Nanobody mutations against a RelE/ParE family toxin

The target is a bacterial RelE/ParE family toxin from a type II toxin-antitoxin system.

Target sequence: MNYTIEYYSEEVRLEVDQLPMGMRVRYQHLVERMEIYGSNLGEPHTSPFGDGLFELRIKGSDGIARVFYCTLTGKRIVMLHSFIKKTQKTPSAERKKAETRMKEVKHGW

Starting nanobody, numbered sequentially along the chain: QLQLVESGGGLVQAGGSMRLSCAASRNIADYIMGWHRQAPGKQRELVAKIYLTSTDYADSVKGRFTISRDNTKNTVYLQMNSLKVEDTAVYYCAARPKGYVDAYWGQGTQVTVSS

Computed backbone of the complex, before any changes:
Amino acid sequence: MNYTIEYYSEEVRLEVDQLPMGMRVRYQHLVERMEIYGSNLGEPHTSPFGDGLFELRIKGSDGIARVFYCTLTGKRIVMLHSFIKKTQKTPSAERKKAETRMKEVKHGW
Amino acid sequence: QLQLVESGGGLVQAGGSMRLSCAASRNIADYIMGWHRQAPGKQRELVAKIYLTSTDYADSVKGRFTISRDNTKNTVYLQMNSLKVEDTAVYYCAARPKGYVDAYWGQGTQVTVSS
Repeated sequence: MNYTIEYYSEEVRLEVDQLPMGMRVRYQHLVERMEIYGSNLGEPHTSPFGDGLFELRIKGSDGIARVFYCTLTGKRIVMLHSFIKKTQKTPSAERKKAETRMKEVKHGW
Repeated sequence: QLQLVESGGGLVQAGGSMRLSCAASRNIADYIMGWHRQAPGKQRELVAKIYLTSTDYADSVKGRFTISRDNTKNTVYLQMNSLKVEDTAVYYCAARPKGYVDAYWGQGTQVTVSS
């Protein structure tokens, strides 16, 4: 049985939908692989952050789109937060937002 | 924006029955609907959920509680039978669209089961 991709909220889904076209196409391909193979596609595509938090990285001409996600029981992968940065370091504010949302979804239904 | 209003709570004797209703402000056919409860001093817990024809229940209520929906009335029900004192809680209706985790919540309705 394949993995299911869910979103924290409609806002997160819209953030991804508003990525530049090339990034959106690459995002869709990576998500399709995650549906088959699970949450850890390996570098350079995914990076673990500990405690079940992961970051999906999508390269583009003007930076890297980064999508935080986590795993839940029942082969569920939840996209928590996305942003675009030109640097390799994830700002602490973006990580903290994803961590807060991860805690919420792991205690939800 | 989806609004949810619970009703039907109150005082009931142990062994009794009660039906809760959750009226939604718009069509809920594509939503995962759930009933949750929070007893004093405890964390909120899922009681039952329904999506299309699929239902799931907490172990503590299996065989006693039934979740159902009437899409023509945009309403979800929780039939509670063989009530026990430990079922005493505020019961919340929740709705989330399929594919999303964040949910809309009702205000809650108190259920008190007396011995």

All structures and binding effects described here are predicted by computer rather than measured in a laboratory.

What does asparagine in place of Gly99, in the nanobody's CDR3 loop, do to the starting design? It is predicted to diminish binding. Gly99 makes a backbone-to-backbone hydrogen bond with the target's Tyr7, and with asparagine the model finds no reliable placement for the nanobody. Asparagine could in principle make the same bond, so the contacts leave the loss unexplained. Glycine stays.

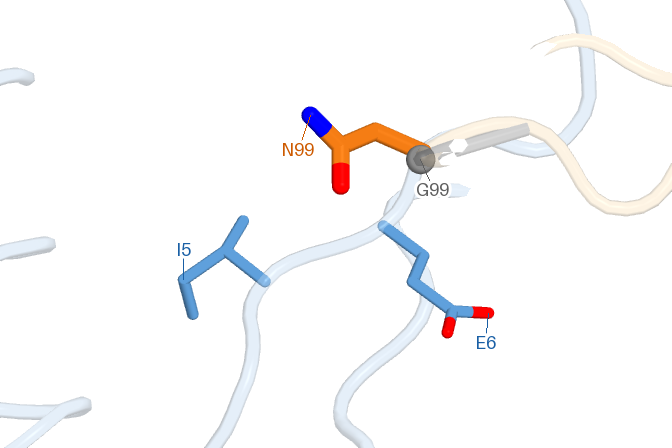
Asparagine in place of Gly99 near the target's Ile5 and Glu6, with the old residue gray, the new one orange and target residues blue. These views use one predicted model apiece and draw its polar contacts as dashes; a bond that most other predictions lack is treated as absent in the text.

How about isoleucine in place of Tyr100, next along CDR3? This comes out ahead in the prediction and becomes the best design so far. Tyrosine lies against the target's Tyr7, Ser9, Glu10 and Arg13, while isoleucine touches only Ser9 and Arg13. A compact hydrophobic side chain may fit here more comfortably than a ring, despite reaching less of the target.

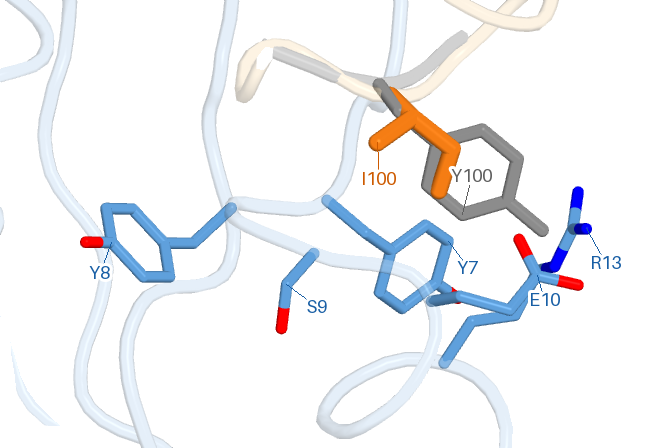
Isoleucine in place of Tyr100, with the target's Tyr7, Ser9, Glu10 and Arg13.

What follows from threonine in place of the new Ile100? Predicted binding falls sharply. Isoleucine's packing against the target's Ser9 and Arg13 gives way to an uncertain complex. Both side chains branch at the beta carbon, but threonine is smaller and polar, which suggests that nonpolar surface matters here. Isoleucine is kept.

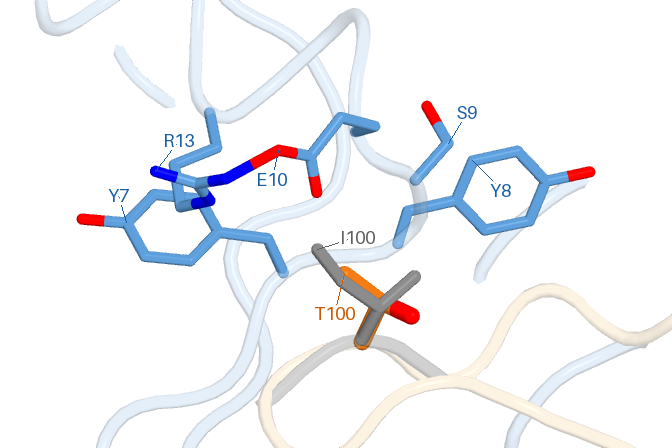
Threonine in place of Ile100, with the target's Tyr7 through Glu10 and Arg13.

Does lysine in place of Pro97, also in CDR3, make a difference? It is predicted to be harmless, with no gain either. Neither residue keeps a consistent contact with the target, which probably explains why so different a side chain is tolerated. Proline remains.

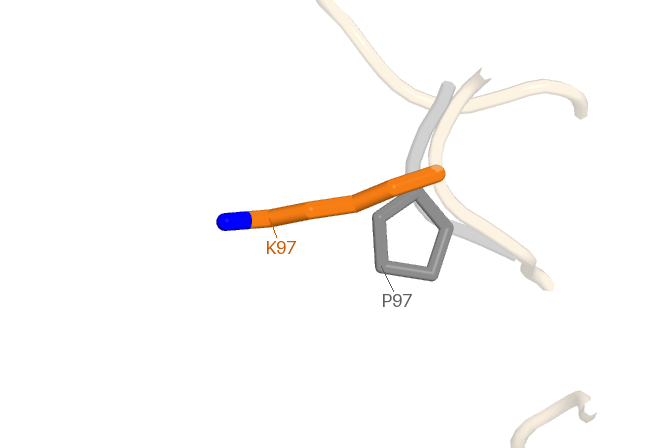
Lysine in place of Pro97, with no target residue close enough to be drawn.

What happens with tyrosine in place of Ala94, at the base of CDR3? The variant comes out far behind in the prediction and is dropped. Alanine's methyl group rests against Trp109, the target's last residue. With tyrosine there is no dependable model of the complex, possibly because its ring takes up the space that Trp109 needs.

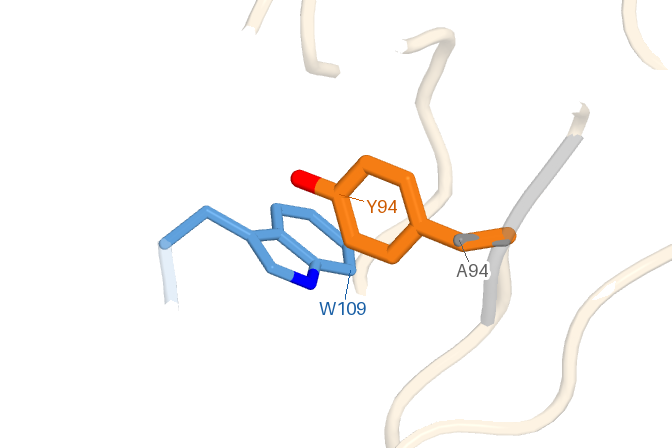
Tyrosine in place of Ala94, laid onto the earlier design's pose beside the target's Trp109.

And methionine in place of Ala94? This too is predicted to be very harmful, and the nanobody's placement is again unresolved. That a flexible side chain fails as well as a rigid ring points to a shortage of room beside the target's Trp109. Alanine stays.

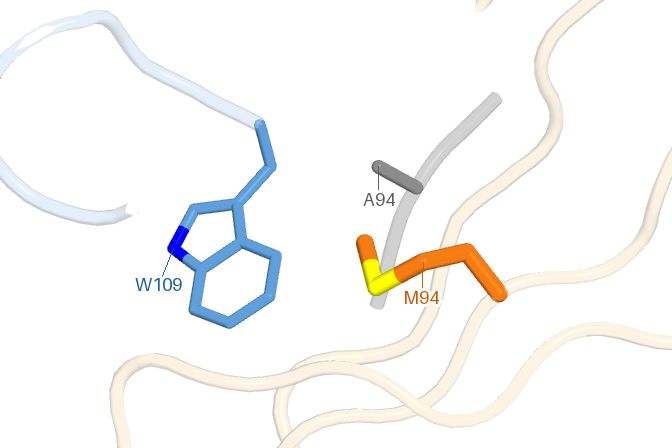
Methionine in place of Ala94, beside the target's Trp109.

How does isoleucine in place of Gly99 fare? It comes out about level with the best design so far in the prediction, so glycine is retained. The backbone bond to the target's Tyr7 survives, showing that a side chain can be accommodated. Elsewhere, the nanobody's Arg96 loses its hydrogen bond to the target's Trp109 backbone, and its Val101 loses contact with the target's Glu6, at no evident net cost.

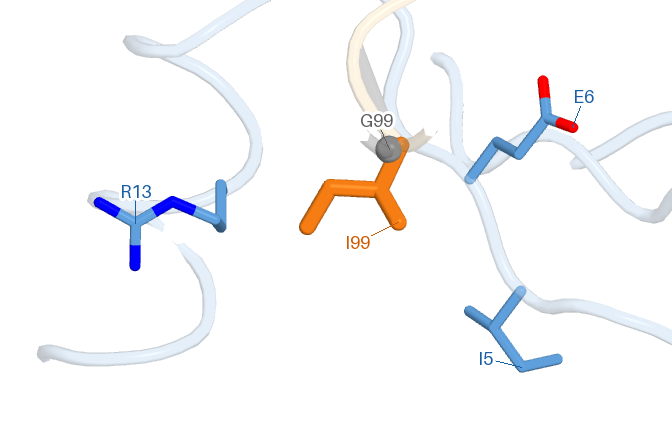
Isoleucine in place of Gly99, with the target's Ile5, Glu6 and Arg13.

What about isoleucine in place of Val101, further along CDR3? Predicted binding is essentially unchanged. Valine sits against the target's Glu6, Val78 and Val105 and bonds through its backbone to Tyr7. Isoleucine preserves all this and also reaches the target's Tyr8, apparently too small an addition to matter. The design keeps valine.

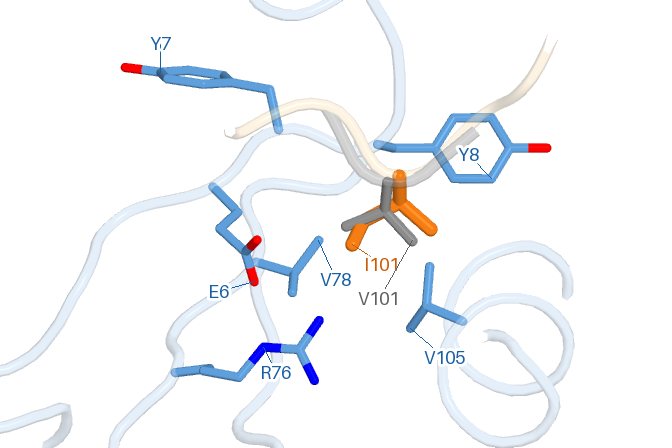
Isoleucine in place of Val101, with the target's Glu6, Tyr7, Tyr8, Val78 and Val105.

Where does proline in place of Val101 leave the design? Far behind in the prediction, with no trustworthy bound arrangement, so it is set aside. Proline has no amide hydrogen and restricts the shape of the chain. Either feature could disrupt the backbone pairing that valine makes with the target's Tyr7.

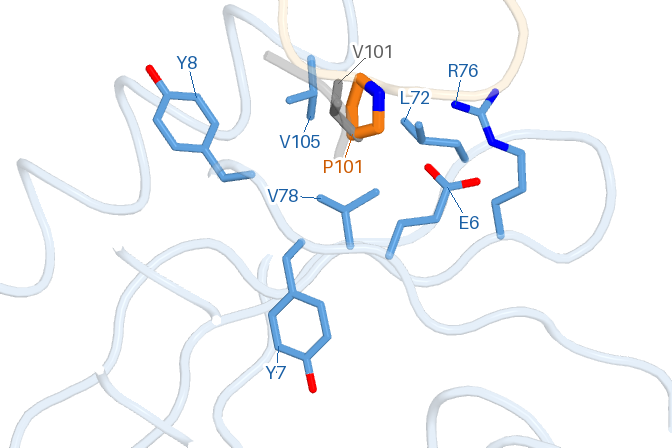
Proline in place of Val101, with the target's Glu6, Tyr7, Tyr8, Val78 and Val105.

Over in CDR1, what is the effect of phenylalanine in place of Ile32? The mutation is predicted to diminish binding, and isoleucine stays. Both residues lie against the target's Trp109, so the contacts alone do not explain the difference. The larger, flat ring may simply fit less well.

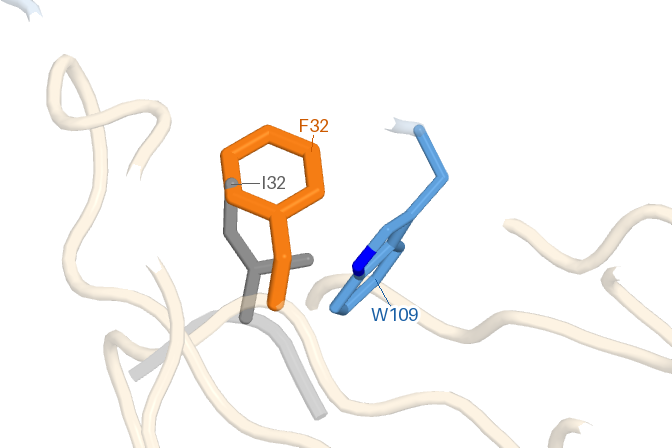
Phenylalanine in place of Ile32, beside the target's Trp109.

Back in CDR3, what comes of phenylalanine in place of Asp102? The prediction is about the same, and the mutation is not carried forward. Each residue makes a backbone hydrogen bond with the backbone of the target's Tyr8. That bond needs no particular side chain, which may be why exchanging a charge for a ring matters so little.

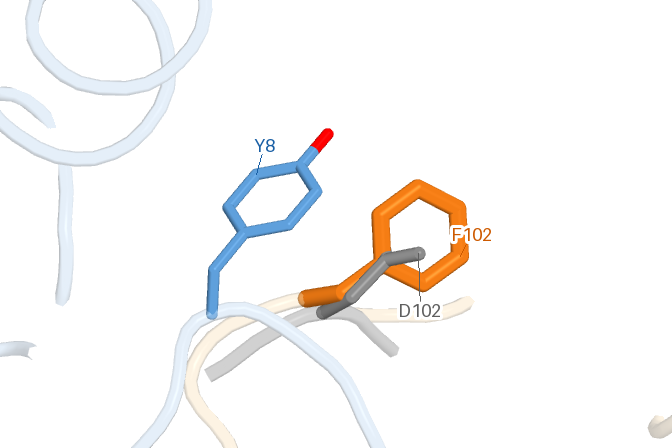
Phenylalanine in place of Asp102, beside the target's Tyr8.

What does leucine in place of Met33 do in CDR1? It is predicted to be neither helpful nor harmful. Both hydrophobic side chains only graze the target's Trp109, so presumably little is at stake in this trial. Methionine remains.

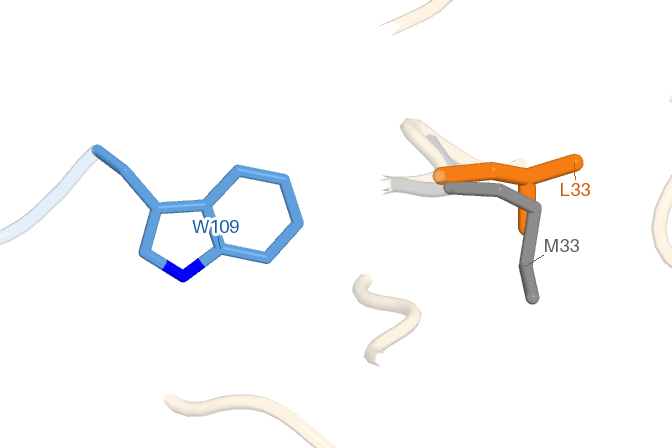
Leucine in place of Met33, near the target's Trp109.

How does tryptophan in place of Ile100 compare with the best design so far? It is predicted to diminish binding greatly and is not kept. Where isoleucine fits against the target's Ser9 and Arg13, tryptophan yields no convincing complex. Together with tyrosine and threonine, this suggests a site suited to a medium-sized, nonpolar side chain.

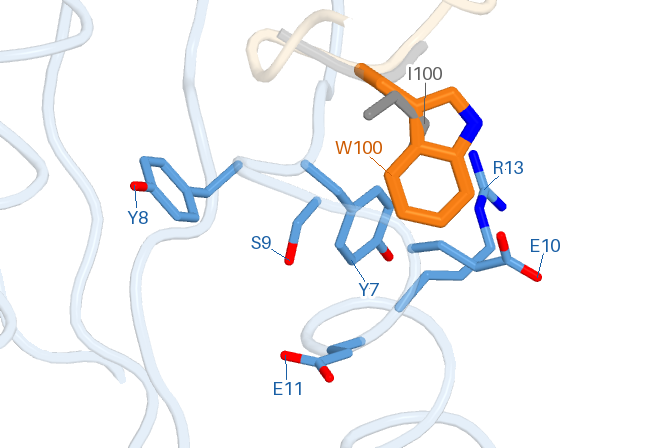
Tryptophan in place of Ile100, with the target's Tyr7 through Glu11 and Arg13.

What about glutamate in place of Asp102? It is predicted to boost binding, making this the best design so far. The backbone bond to the target's Tyr8 persists, and glutamate also rests against Tyr8 and Ser9. Since the charge is unchanged, the gain plausibly comes from the reach of one extra methylene group.

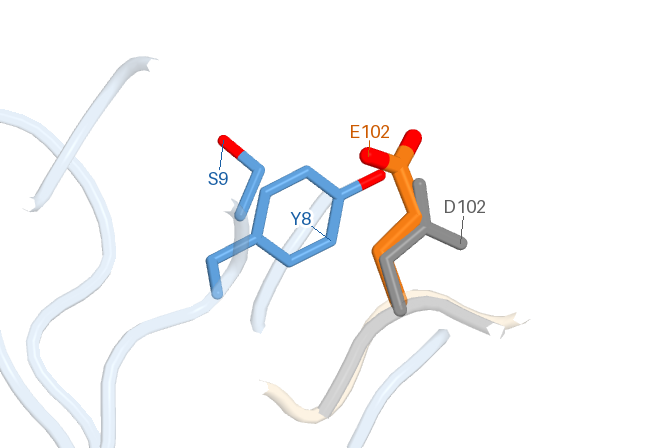
Glutamate in place of Asp102, with the target's Tyr8 and Ser9.

With Ile100 and Glu102 now in the nanobody, what does tryptophan in place of Val101 do? It comes out ahead in the prediction and is carried forward. Tryptophan keeps valine's contacts with the target's Val78 and Val105 and extends to Leu72, Gly108 and Trp109. It also forms a hydrogen bond with the target's Glu6, and its backbone pairs with Tyr8 as well as Tyr7.

Meanwhile, the nanobody's Arg96 loses its salt bridge to the target's Glu6, but is also no longer close to the like charge of the target's Arg76. The likely source of the gain is the indole ring, which can cover a broad hydrophobic patch while offering an NH group to a polar neighbor.

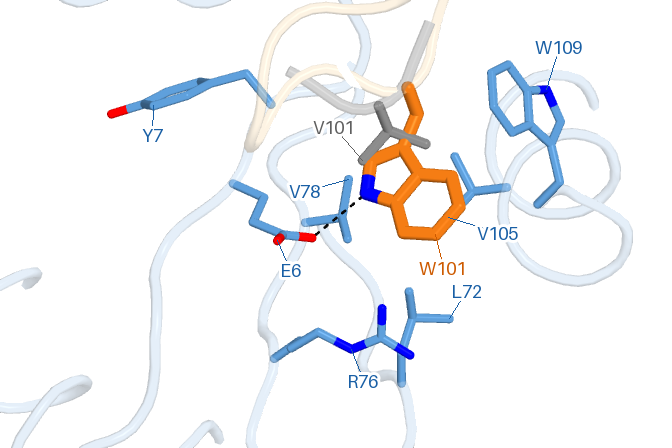
Tryptophan in place of Val101, with the target's Glu6, Leu72, Arg76, Val78, Val105 and Trp109.

How does this design respond to tyrosine in place of Gly99? The mutation is predicted to be harmful, so glycine stays. The backbone bond to the target's Tyr7 holds, tyrosine meets the target's Glu6, and the nanobody's Trp101 gains contact with the target's Tyr8. These additions do not account for the loss, a reminder that more contact need not mean better predicted binding.

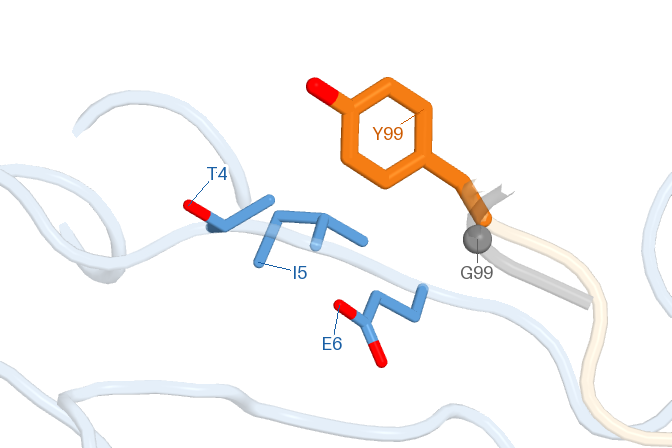
Tyrosine in place of Gly99, with the target's Thr4, Ile5 and Glu6.

In CDR2, what happens with phenylalanine in place of Lys49? The variant falls far behind in the prediction and is dropped. Lysine both lies along the target's Trp109 and donates a hydrogen bond to its backbone, whereas phenylalanine offers only the packing. The missing polar link is the probable cause, and a new contact between the nanobody's Trp101 and the target's Tyr8 does not make up for it.

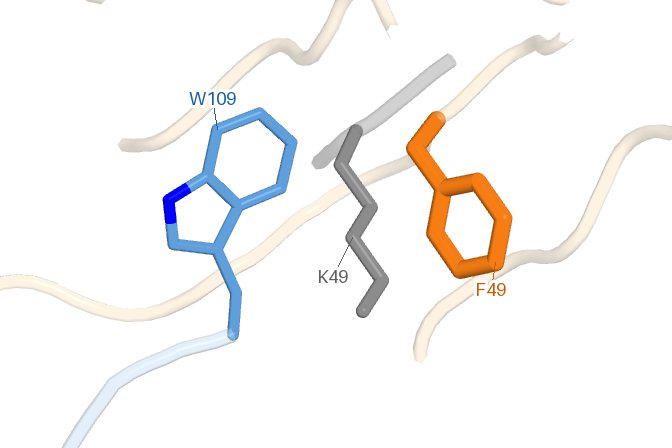
Phenylalanine in place of Lys49, beside the target's Trp109.

What is the result of isoleucine in place of Arg96, in CDR3? It is predicted to be very harmful, so arginine is retained. Arginine presses against the target's Trp109 and hydrogen-bonds to its backbone, and with isoleucine the model cannot place the nanobody with any certainty. A short, nonpolar side chain probably lacks both the reach and the hydrogen bond donor needed to hold the end of the target chain.

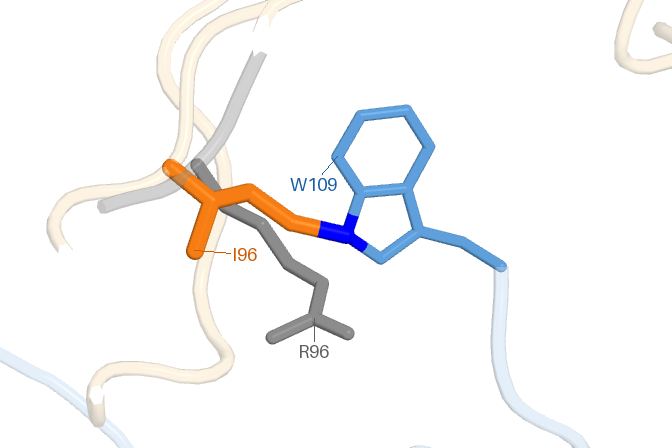
Isoleucine in place of Arg96, beside the target's Trp109.

The best design overall carries isoleucine in place of Tyr100, tryptophan in place of Val101 and glutamate in place of Asp102. It comes out far ahead of the start in the prediction, and its interface is modelled with confidence.

Final sequence: QLQLVESGGGLVQAGGSMRLSCAASRNIADYIMGWHRQAPGKQRELVAKIYLTSTDYADSVKGRFTISRDNTKNTVYLQMNSLKVEDTAVYYCAARPKGIWEAYWGQGTQVTVSS

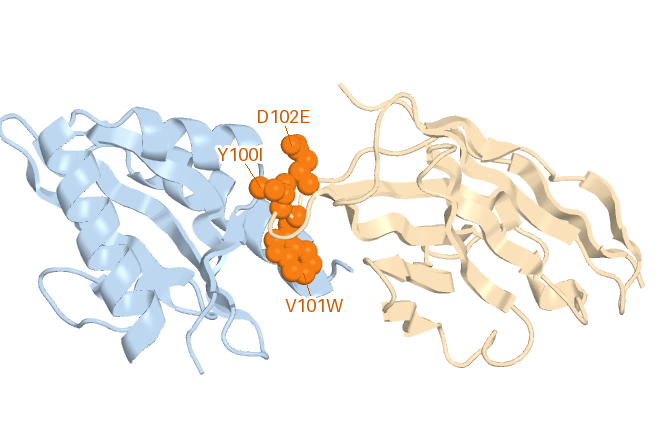
The whole final complex, with the target pale blue, the nanobody pale orange and the side chains that differ from the start as orange spheres.

So what does this target want from a binder? The predictions favor a close fit around its Trp109, formed by the nanobody's Ile32, Lys49, Ala94 and Arg96 together with framework residues His36 and Leu46. Position 94 does best small, and position 32 prefers isoleucine to phenylalanine. Positions 49 and 96 favor long, positively charged side chains that hydrogen-bond to the target's backbone.

The predictions also favor a CDR3 backbone that pairs with the target's Tyr7 and Tyr8 through positions 99, 101 and 102. Along that stretch they prefer glycine at 99, with isoleucine tolerated, a medium-sized hydrophobic residue at 100, tryptophan at 101 to cover the target's Leu72, Val78 and Val105, and glutamate at 102. They argue against bulk at 94, hydrophobic replacements at 49 or 96, asparagine or tyrosine at 99, threonine or large rings at 100, and proline at 101.